# Designing a minibinder against a Prevotellaceae cysteine peptidase family C39 domain-containing protein

Target sequence: MKQIFQHDSMECGAACLAMICSHFNKPMPLKEIVKACNATREGVSMLGLKQVATEIGFEVIIAQGKIEDLDNEDLPCILYWNQNHFVVLYKIDVKKQQYYLADPAKGKCKYGKEYIQEHWINIDDKGYQSHIHCLVATVQLPAMH

Starting binder: SRLRELESGLRAFKRFMAKPGRRLTKIIILPPELSRELGLPPEEPLEGKSDEEIEADAAEIIEVLETEIARLRAAQ

This is the structural model for those sequences.
């Protein structure tokens, strides 16, 4: 996957979408994606990213689950990271349980399952951490009609 | 547009649910306001359901989406 860096912390989701667009051979300038995200009522949330990706022409679903529920057929996807950031998961080495991320802030990284579980988390209103409340956006380009 | 959201969501949902043994906790197919308009919950809970319950829920969701898509296409 081609790395695209955010210009600031507010552009992490848009940079994720830009990388996905490039992956599907439909590159789109980061600034245009940022503008589209800012125009949505949902802003830079996972829902806002879904709306922009849908308008671009992707088939998008947002799912919450465990890391074990993902495989290479679901990729690329956008993970909600540390409750304040977005990263792209673009490859899983199933045999070695290695997860390949493209982080708009840090660049390409490779992590084991335990590290993903520590960072792809949700904390409820009472401050309890749950491994099963992670959000992922699976993004696919449909067959052209 | 409304039609684009419905078609994108339906195709993504069908593809995502086609894989056997998938045990995701929740799924968001459509924007919450559109789900509400169609009488669907904003998030579809999957955790703790049997395969039969998941298939039945999926069939109901697909029928709702296909019905609304057909209605919108007939109005064009």
């Amino acid at each position: 996957m081609k790395q695209i860096f955010q210009h600031d912390s507010m552009e992490c989701g848009a940079a994720c979408l830009a990388m996905i667009c490039s992956h599907f051979n439909k590159p789109m300038p980061l600034k245009e994606i940022v503008k589209a995200c800012n125009a949505t009522r949902e802003g830079v949330s996972m829902l806002g990213l879904k709306q922009v990706a849908t308008e671009i022409g992707f088939e998008v679903i947002i799912a919450q689950g465990k890391i074990e529920d993902l495989d290479n057929e679901d990729l690329p996807c956008i993970l909600y990271w540390n409750q304040n950031h977005f990263v792209v998961l673009y490859k899983i080495d199933v045999k070695k349980q290695q997860y390949y991320l493209a982080d708009p802030a840090k660049g390409k990284c490779k992590y084991g399952k335990e590290y993903i579980q520590e960072h792809w988390i949700n904390i409820d209103d009472k401050g309890y951490q749950s491994h099963i409340h992670c959000l992922v956006a699976t993004v696919q380009l449909p067959a052209m009609h | 547009s409304r039609l684009r959201e419905l078609e994108s969501g339906l195709r993504a949902f069908k593809r995502f649910m086609a894989k056997p043994g998938r045990r995701l906790t929740k799924i968001i197919i459509l924007p919450p306001e559109l789900s509400r308009e169609l009488g669907l919950p904003p998030e579809e809970p999957l955790e703790g359901k049997s395969d039969e319950e998941i298939e039945a829920d999926a069939a109901e969701i697909i029928e709702v989406l296909e019905t609304e898509i057909a209605r919108l296409r007939a109005a064009q």

Every structure and outcome here is a computer prediction, untested in the lab.

## Step 1

Problem. In the binder's first helix, Arg11 rests against the target's Glu59, and Ala12 against Glu59 and Val60. In its second helix, Pro32 touches target Leu47. What does Arg11Asn + Ala12Tyr + Pro32Phe do?

Solution. Predicted affinity falls sharply, and the model finds no reliable placement for the binder. The new rings may crowd the interface, but no single swap can be blamed.

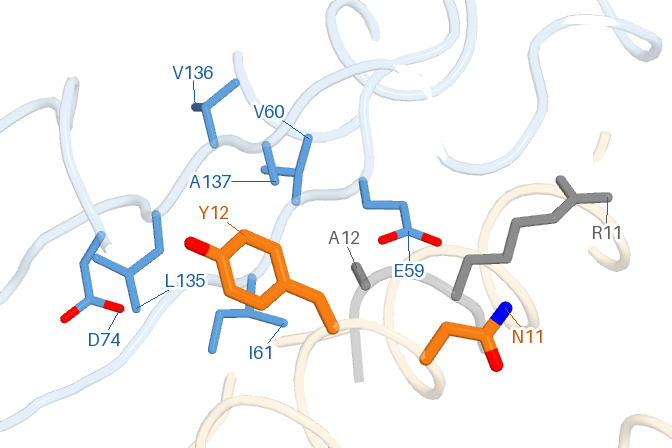
Ala12Tyr and Arg11Asn near target Glu59, Val60 and Ile61, with old side chains gray, new ones orange and target residues blue. In every panel, a dashed line is a polar contact in that particular model; the description keeps to bonds found in a majority of the models.

## Step 2

Problem. The binder's loop residue Pro31 only grazes target Lys50. How does Pro31Trp fare?

Solution. It brings a large predicted loss, with no dependable docked structure. Proline may hold the loop in shape, or tryptophan may be too bulky here.

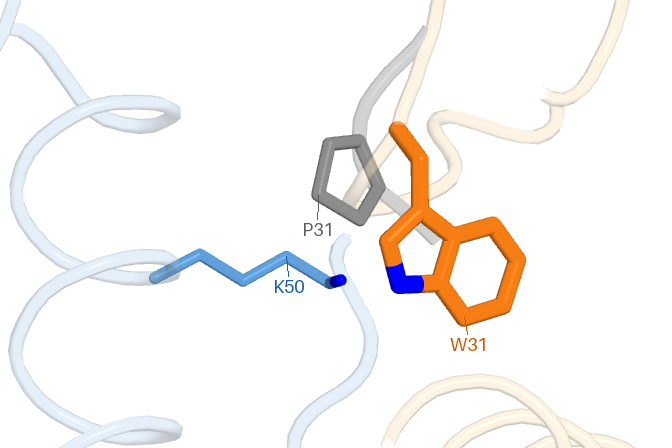
Pro31Trp beside target Lys50.

## Step 3

Problem. Lys19, in a binder loop, forms a salt bridge with target Asp71. What follows from Lys19Phe?

Solution. The variant is less likely to bind, by the model. Phe19 leans on target Glu73, and binder Thr25 gains a hydrogen bond to the Gln64 backbone, but the salt bridge is gone. This acidic patch probably suits a positive charge better than a ring.

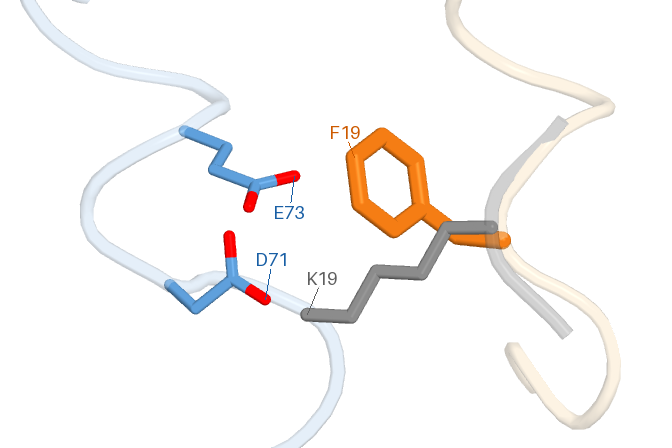
Lys19Phe with target Asp71 and Glu73.

## Step 4

Problem. Ile28, on the binder's strand, pairs backbone to backbone with target Ile62 and lies against its side chain. Is Ile28Tyr a help or a hindrance?

Solution. Predicted affinity falls. Tyr28 keeps both interactions and also touches and hydrogen bonds to target Gln64, while binder Glu5 loses contact with Thr54. The local contacts do not explain the loss, though the larger ring may nudge the binder out of position.

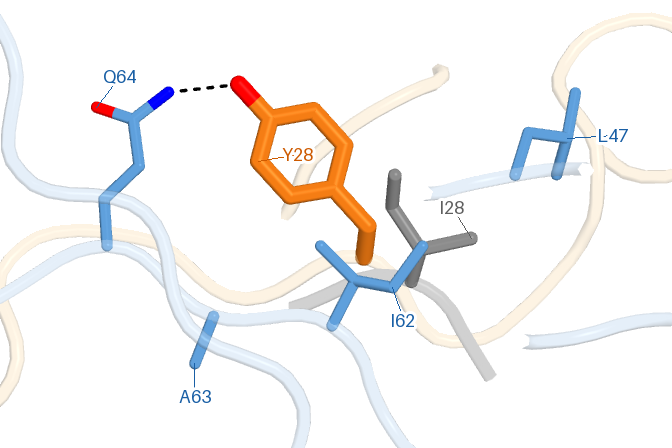
Ile28Tyr among target Leu47, Ile62, Ala63 and Gln64.

## Step 5

Problem. The binder's Ala12 sits against target Glu59 and Val60. What happens with Ala12Gln?

Solution. The predicted loss is large, and the binder has no convincing placement. The helix probably lies too close to the target's strand for a longer side chain, which would also fit the tyrosine in step 1.

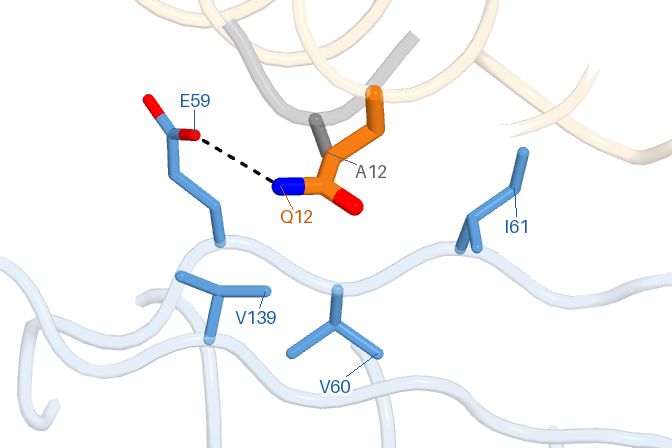
Ala12Gln near target Glu59, Val60 and Ile61.

## Step 6

Problem. Leu24, in the loop before the binder's strand, contacts target Ala63, Gln64 and Asp69. What is the effect of Leu24Asp?

Solution. The result is a predicted loss. Asp24 merely brushes target Lys66, and binder Thr25 loses its backbone pairing with Gln64. A short, negative side chain probably cannot replace leucine's nonpolar surface and may be repelled by Asp69.

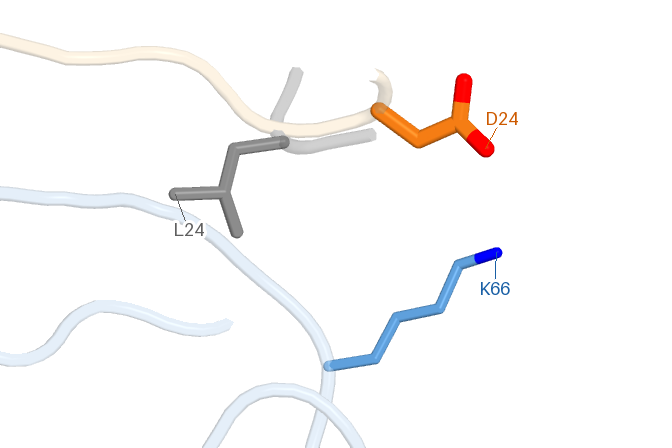
Leu24Asp near target Lys66, with the old binder laid onto the new pose.

## Step 7

Problem. Glu5, in the binder's first helix, forms a salt bridge with target Lys50 and touches Thr54. Binder Lys19 pairs with Asp71, and the backbone of Ile29, just past the strand, hydrogen bonds to Lys50. How does Glu5Ser + Lys19Gln + Ile29Lys compare?

Solution. It is far less likely to bind, by the model, which cannot settle on a complex. Removing these salt bridges while putting a positive charge near Lys50 could be responsible, but the effects cannot be separated.

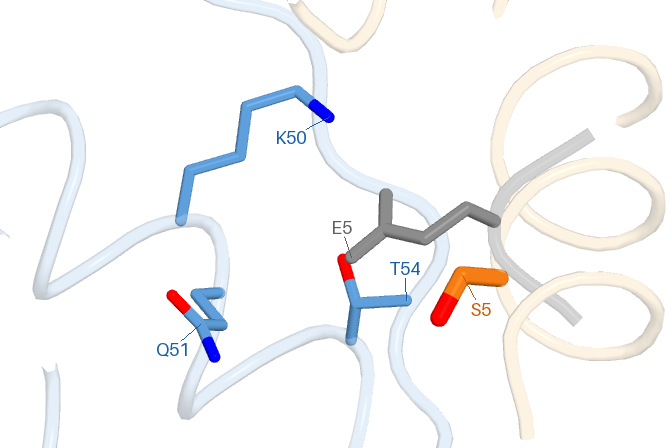
Glu5Ser near target Lys50, Gln51 and Thr54, with the variant laid onto the earlier design's pose.

## Step 8

Problem. The binder's Arg11 lies against target Glu59. What does Arg11Ala change?

Solution. Predicted affinity rises, and this variant replaces the starting binder as the parent sequence. Ala11 still touches Glu59. Binder Ala12 now reaches target Ile61, while Arg22 and Thr25 gain hydrogen bonds to the backbones of Asp69 and Gln64, respectively. The arginine had no salt bridge to lose, and small, helix-favoring alanine may let the binder settle closer.

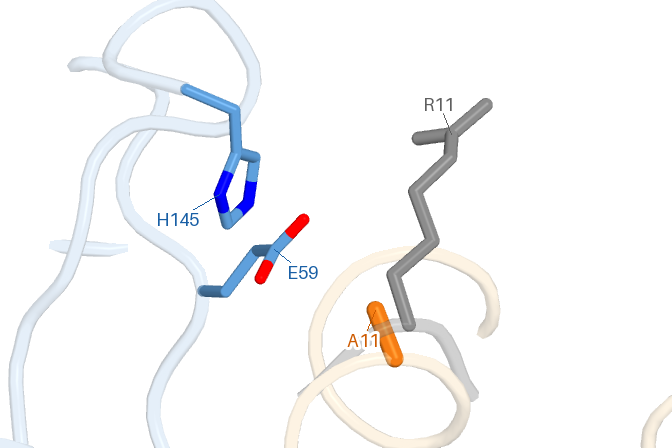
Arg11Ala with target Glu59 and His145.

## Step 9

Problem. Binder Glu5 pairs with target Lys50 and touches Thr54, but also lies near the like-charged Glu55. What comes of Glu5Gln?

Solution. Predicted affinity is essentially unchanged, so the parent sequence keeps Glu5. Gln5 still touches Thr54 and hydrogen bonds to Glu55 and the Gln51 backbone. These bonds and the relief of repulsion seem to offset the missing salt bridge.

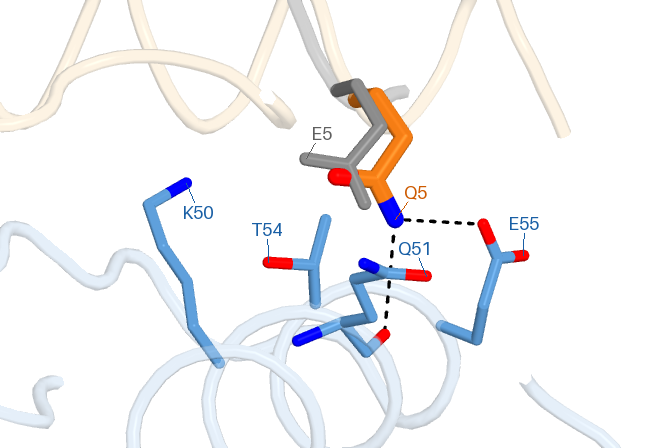
Glu5Gln among target Lys50, Gln51, Thr54 and Glu55.

## Step 10

Problem. Pro32, in the binder's second helix, rests on target Leu47. How does Pro32Ala perform?

Solution. The swap gives a predicted loss. Ala32 makes no lasting contact with the target. Proline's ring probably supplies both a nonpolar fit to Leu47 and a rigid start to the helix.

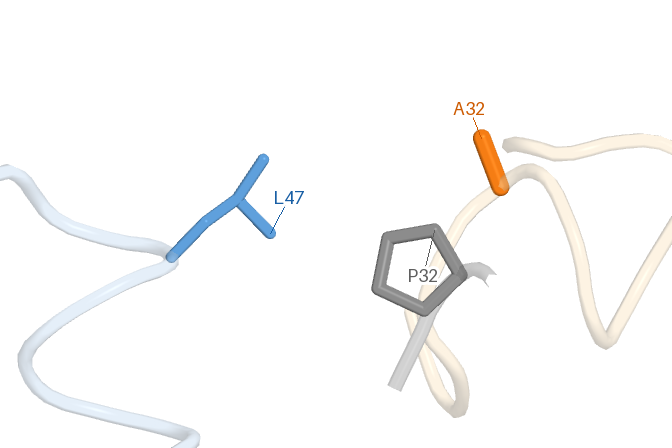
Pro32Ala beside target Leu47.

## Step 11

Problem. Thr25, on the binder's strand, pairs with the backbone of target Gln64, touches that residue and makes further hydrogen bonds to its backbone and side chain. What does Thr25Gln do?

Solution. Binding becomes less likely, by the model. Gln25 keeps most of these interactions but drops the additional bond to the Gln64 backbone. Threonine's short reach and preference for strands probably suit this spot better.

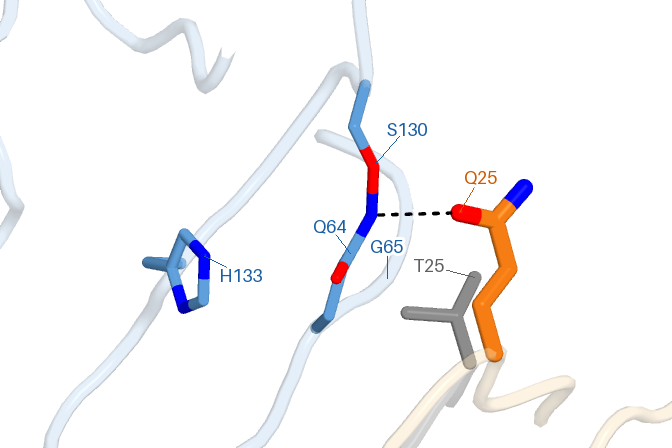
Thr25Gln with target Gln64, Gly65, Ser130 and His133.

## Step 12

Problem. The backbone of binder Ser1 hydrogen bonds to target Glu55. Ser8, in the first helix, touches Thr54 and bonds to the backbones of Phe58 and Val60. Glu33, in the second helix, forms a salt bridge with target Arg41. What results from Ser1His + Ser8Val + Glu33Asp?

Solution. Predicted affinity drops steeply, and no trustworthy complex emerges. Valine lacks serine's hydrogen-bonding hydroxyl, making Ser8Val a plausible cause, although it is not tested alone.

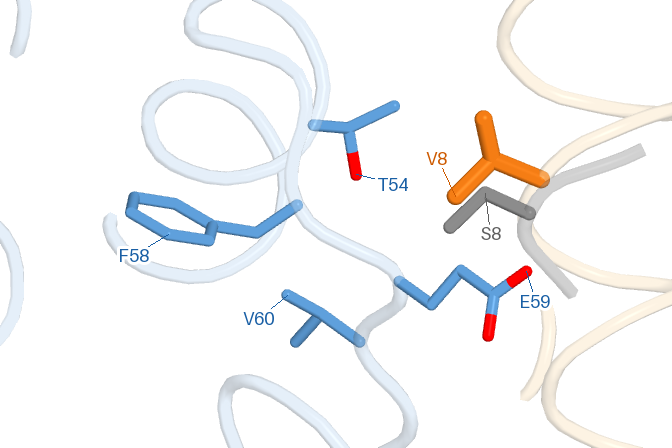
Ser8Val among target Thr54, Phe58, Glu59 and Val60.

## Step 13

Problem. Phe13, in the binder's first helix, touches target Ile61. Binder Leu24 contacts Ala63 and Asp69, while the loop residue Pro45 has no regular target partner. How does Phe13Leu + Leu24Met + Pro45Arg fare?

Solution. This is a predicted gain, and all three swaps join Arg11Ala in the parent sequence. Met24 touches Gln64 as well as Ala63 and Asp69, whereas Leu13 and Arg45 make no persistent target contact. Binder Ala12 loses contact with Val60, Lys19 a salt bridge with Glu73, and Arg22 its bond to Asp69. Flexible methionine may fit better, but no swap is isolated and the contacts do not clearly explain the gain.

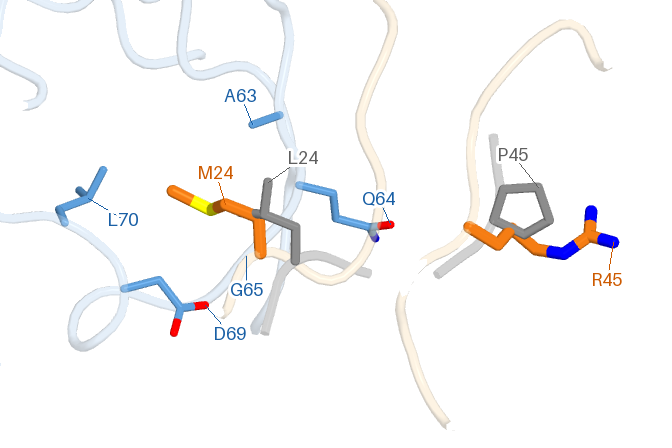
Leu24Met and Pro45Arg, with target Ala63, Gln64, Asp69 and Leu70 drawn.

## Step 14

Problem. Binder Glu5 contacts target Lys50 and Thr54, and Ala11 touches Glu59. Lys26, on the binder's strand, lies against Gln64 and pairs with its backbone. What is the effect of Glu5Gln + Ala11Arg + Lys26Pro?

Solution. A large predicted loss follows, and the binder shifts. Arg11 forms a salt bridge with Glu59, but Gln5 has no stable partner and Pro26 only skims Ile61, Ile62 and Ala63. Binder Ser1, Arg4 and Ser8 lose contacts, while Leu13, Phe16 and Arg23 gain some. Disrupted strand pairing is a likely contributor, and undoing Arg11Ala may add to it.

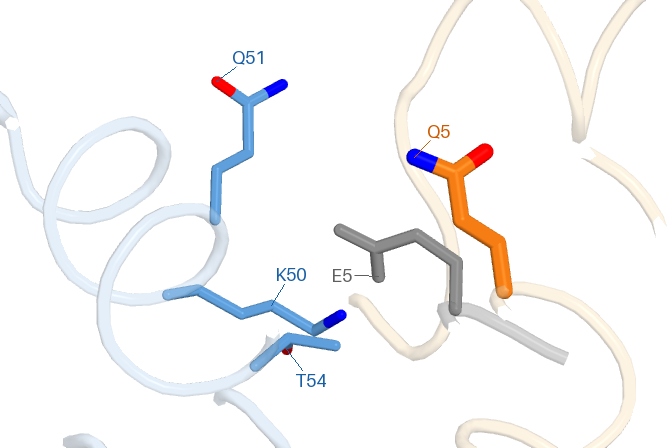
Glu5Gln near target Lys50, Gln51 and Thr54.

## Step 15

Problem. Arg15, in the binder's first helix, forms a salt bridge with target Glu59 and touches Gln140. The binder's loop residue Arg23 grazes Asp69, and Pro32 rests on Leu47. What happens with Arg15Leu + Arg23Lys + Pro32Val?

Solution. The variant is much less likely to bind, by the model. Leu15 touches target Val139 instead, Lys23 still only grazes Asp69, and Val32 loses Leu47, though Met24 picks up target His133. The missing salt bridge and proline may both matter, the latter echoing step 10.

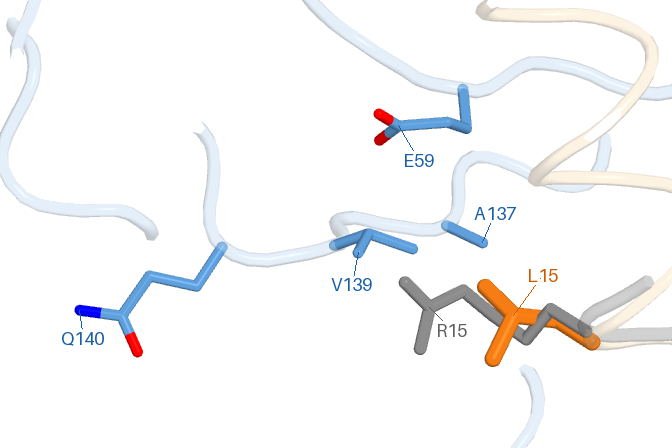
Arg15Leu among target Glu59, Ala137, Val139 and Gln140.

## Step 16

Problem. Binder Lys26 pairs backbone to backbone with target Gln64. What does Lys26Pro do by itself?

Solution. Predicted affinity falls sharply. Pro26 makes only faint contact with the target's strand, binder Thr25 loses hydrogen bonds to Gln64, and Ile27 leaves Ile61. New contacts from binder Leu13, Phe16 and Met24 do not compensate. Proline has no backbone NH and fits strands poorly, so it probably breaks the pairing, which could also account for step 14.

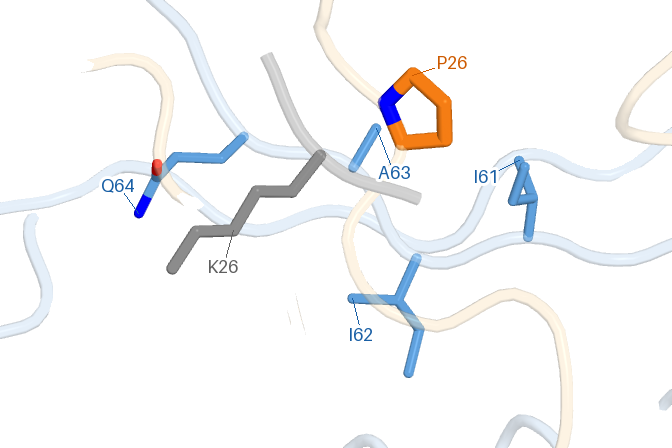
Lys26Pro along target Ile61, Ile62, Ala63 and Gln64.

## Step 17

Problem. Binder Ser1 bonds through its backbone to target Glu55, Phe16 in the first helix rests on Ile61, and Arg23 lightly touches Asp69. How does Ser1Val + Phe16Met + Arg23Phe compare?

Solution. The predicted loss is large. Val1 loses the Glu55 bond, Met16 still touches Ile61, and Phe23 stays marginal at Asp69. These modest changes do not explain so big a drop, and no swap can be singled out.

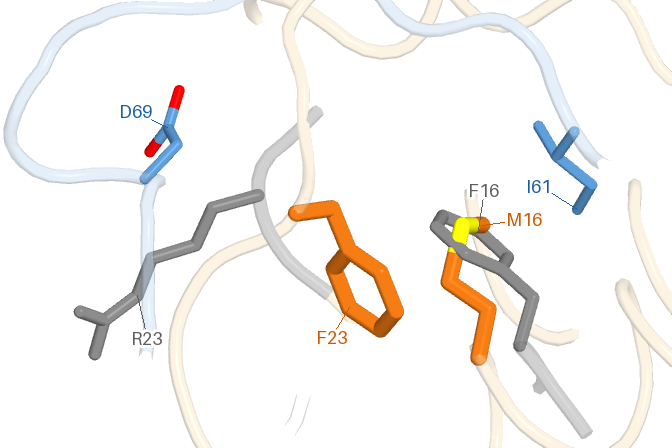
Arg23Phe and Phe16Met with target Asp69 and Ile61.

## What the predictions favor

The best design is the parent sequence from step 13, carrying Arg11Ala + Phe13Leu + Leu24Met + Pro45Arg. Its interface is modelled with confidence, and it is far more likely to bind than the starting binder, by the model.

Final binder: SRLRELESGLAALKRFMAKPGRRMTKIIILPPELSRELGLPPEERLEGKSDEEIEADAAEIIEVLETEIARLRAAQ

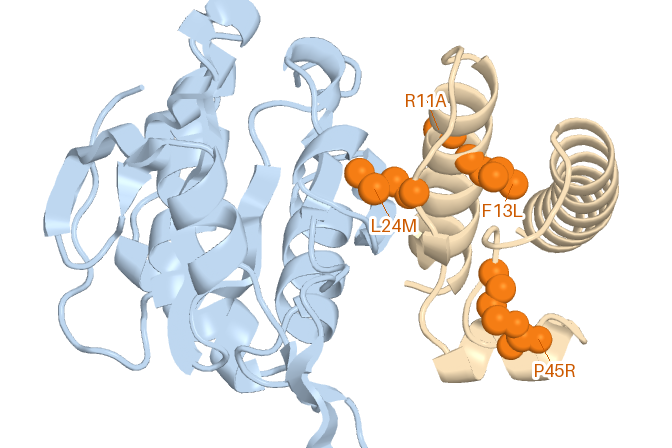
The whole final complex, with the target pale blue, the binder pale orange and side chains that differ from the start as orange spheres.

The predictions favor a binder strand that pairs with target Ile62 and Gln64 through Thr25, Lys26 and Ile28. Nonpolar binder side chains surround it: Phe16, Ile27 and Ile29 cover Ile61, Met24 meets Ala63, and Pro32 rests on Leu47.

Along the binder's first helix, they favor alanine at 11 and 12, with Ser8 bonding to the target's backbone at Phe58 and Val60. Positive side chains face the target's acids, Arg15 at Glu59 and Lys19 at Asp71 and Asp74, although the evidence for Ser8 and Arg15 comes from combined swaps. Binder position 5 accepts glutamate or glutamine.

They disfavor proline at binder position 26, a longer side chain at 12 or 25, an acid at 24, aromatic replacements at 19, 28 or 31, and giving up Pro32.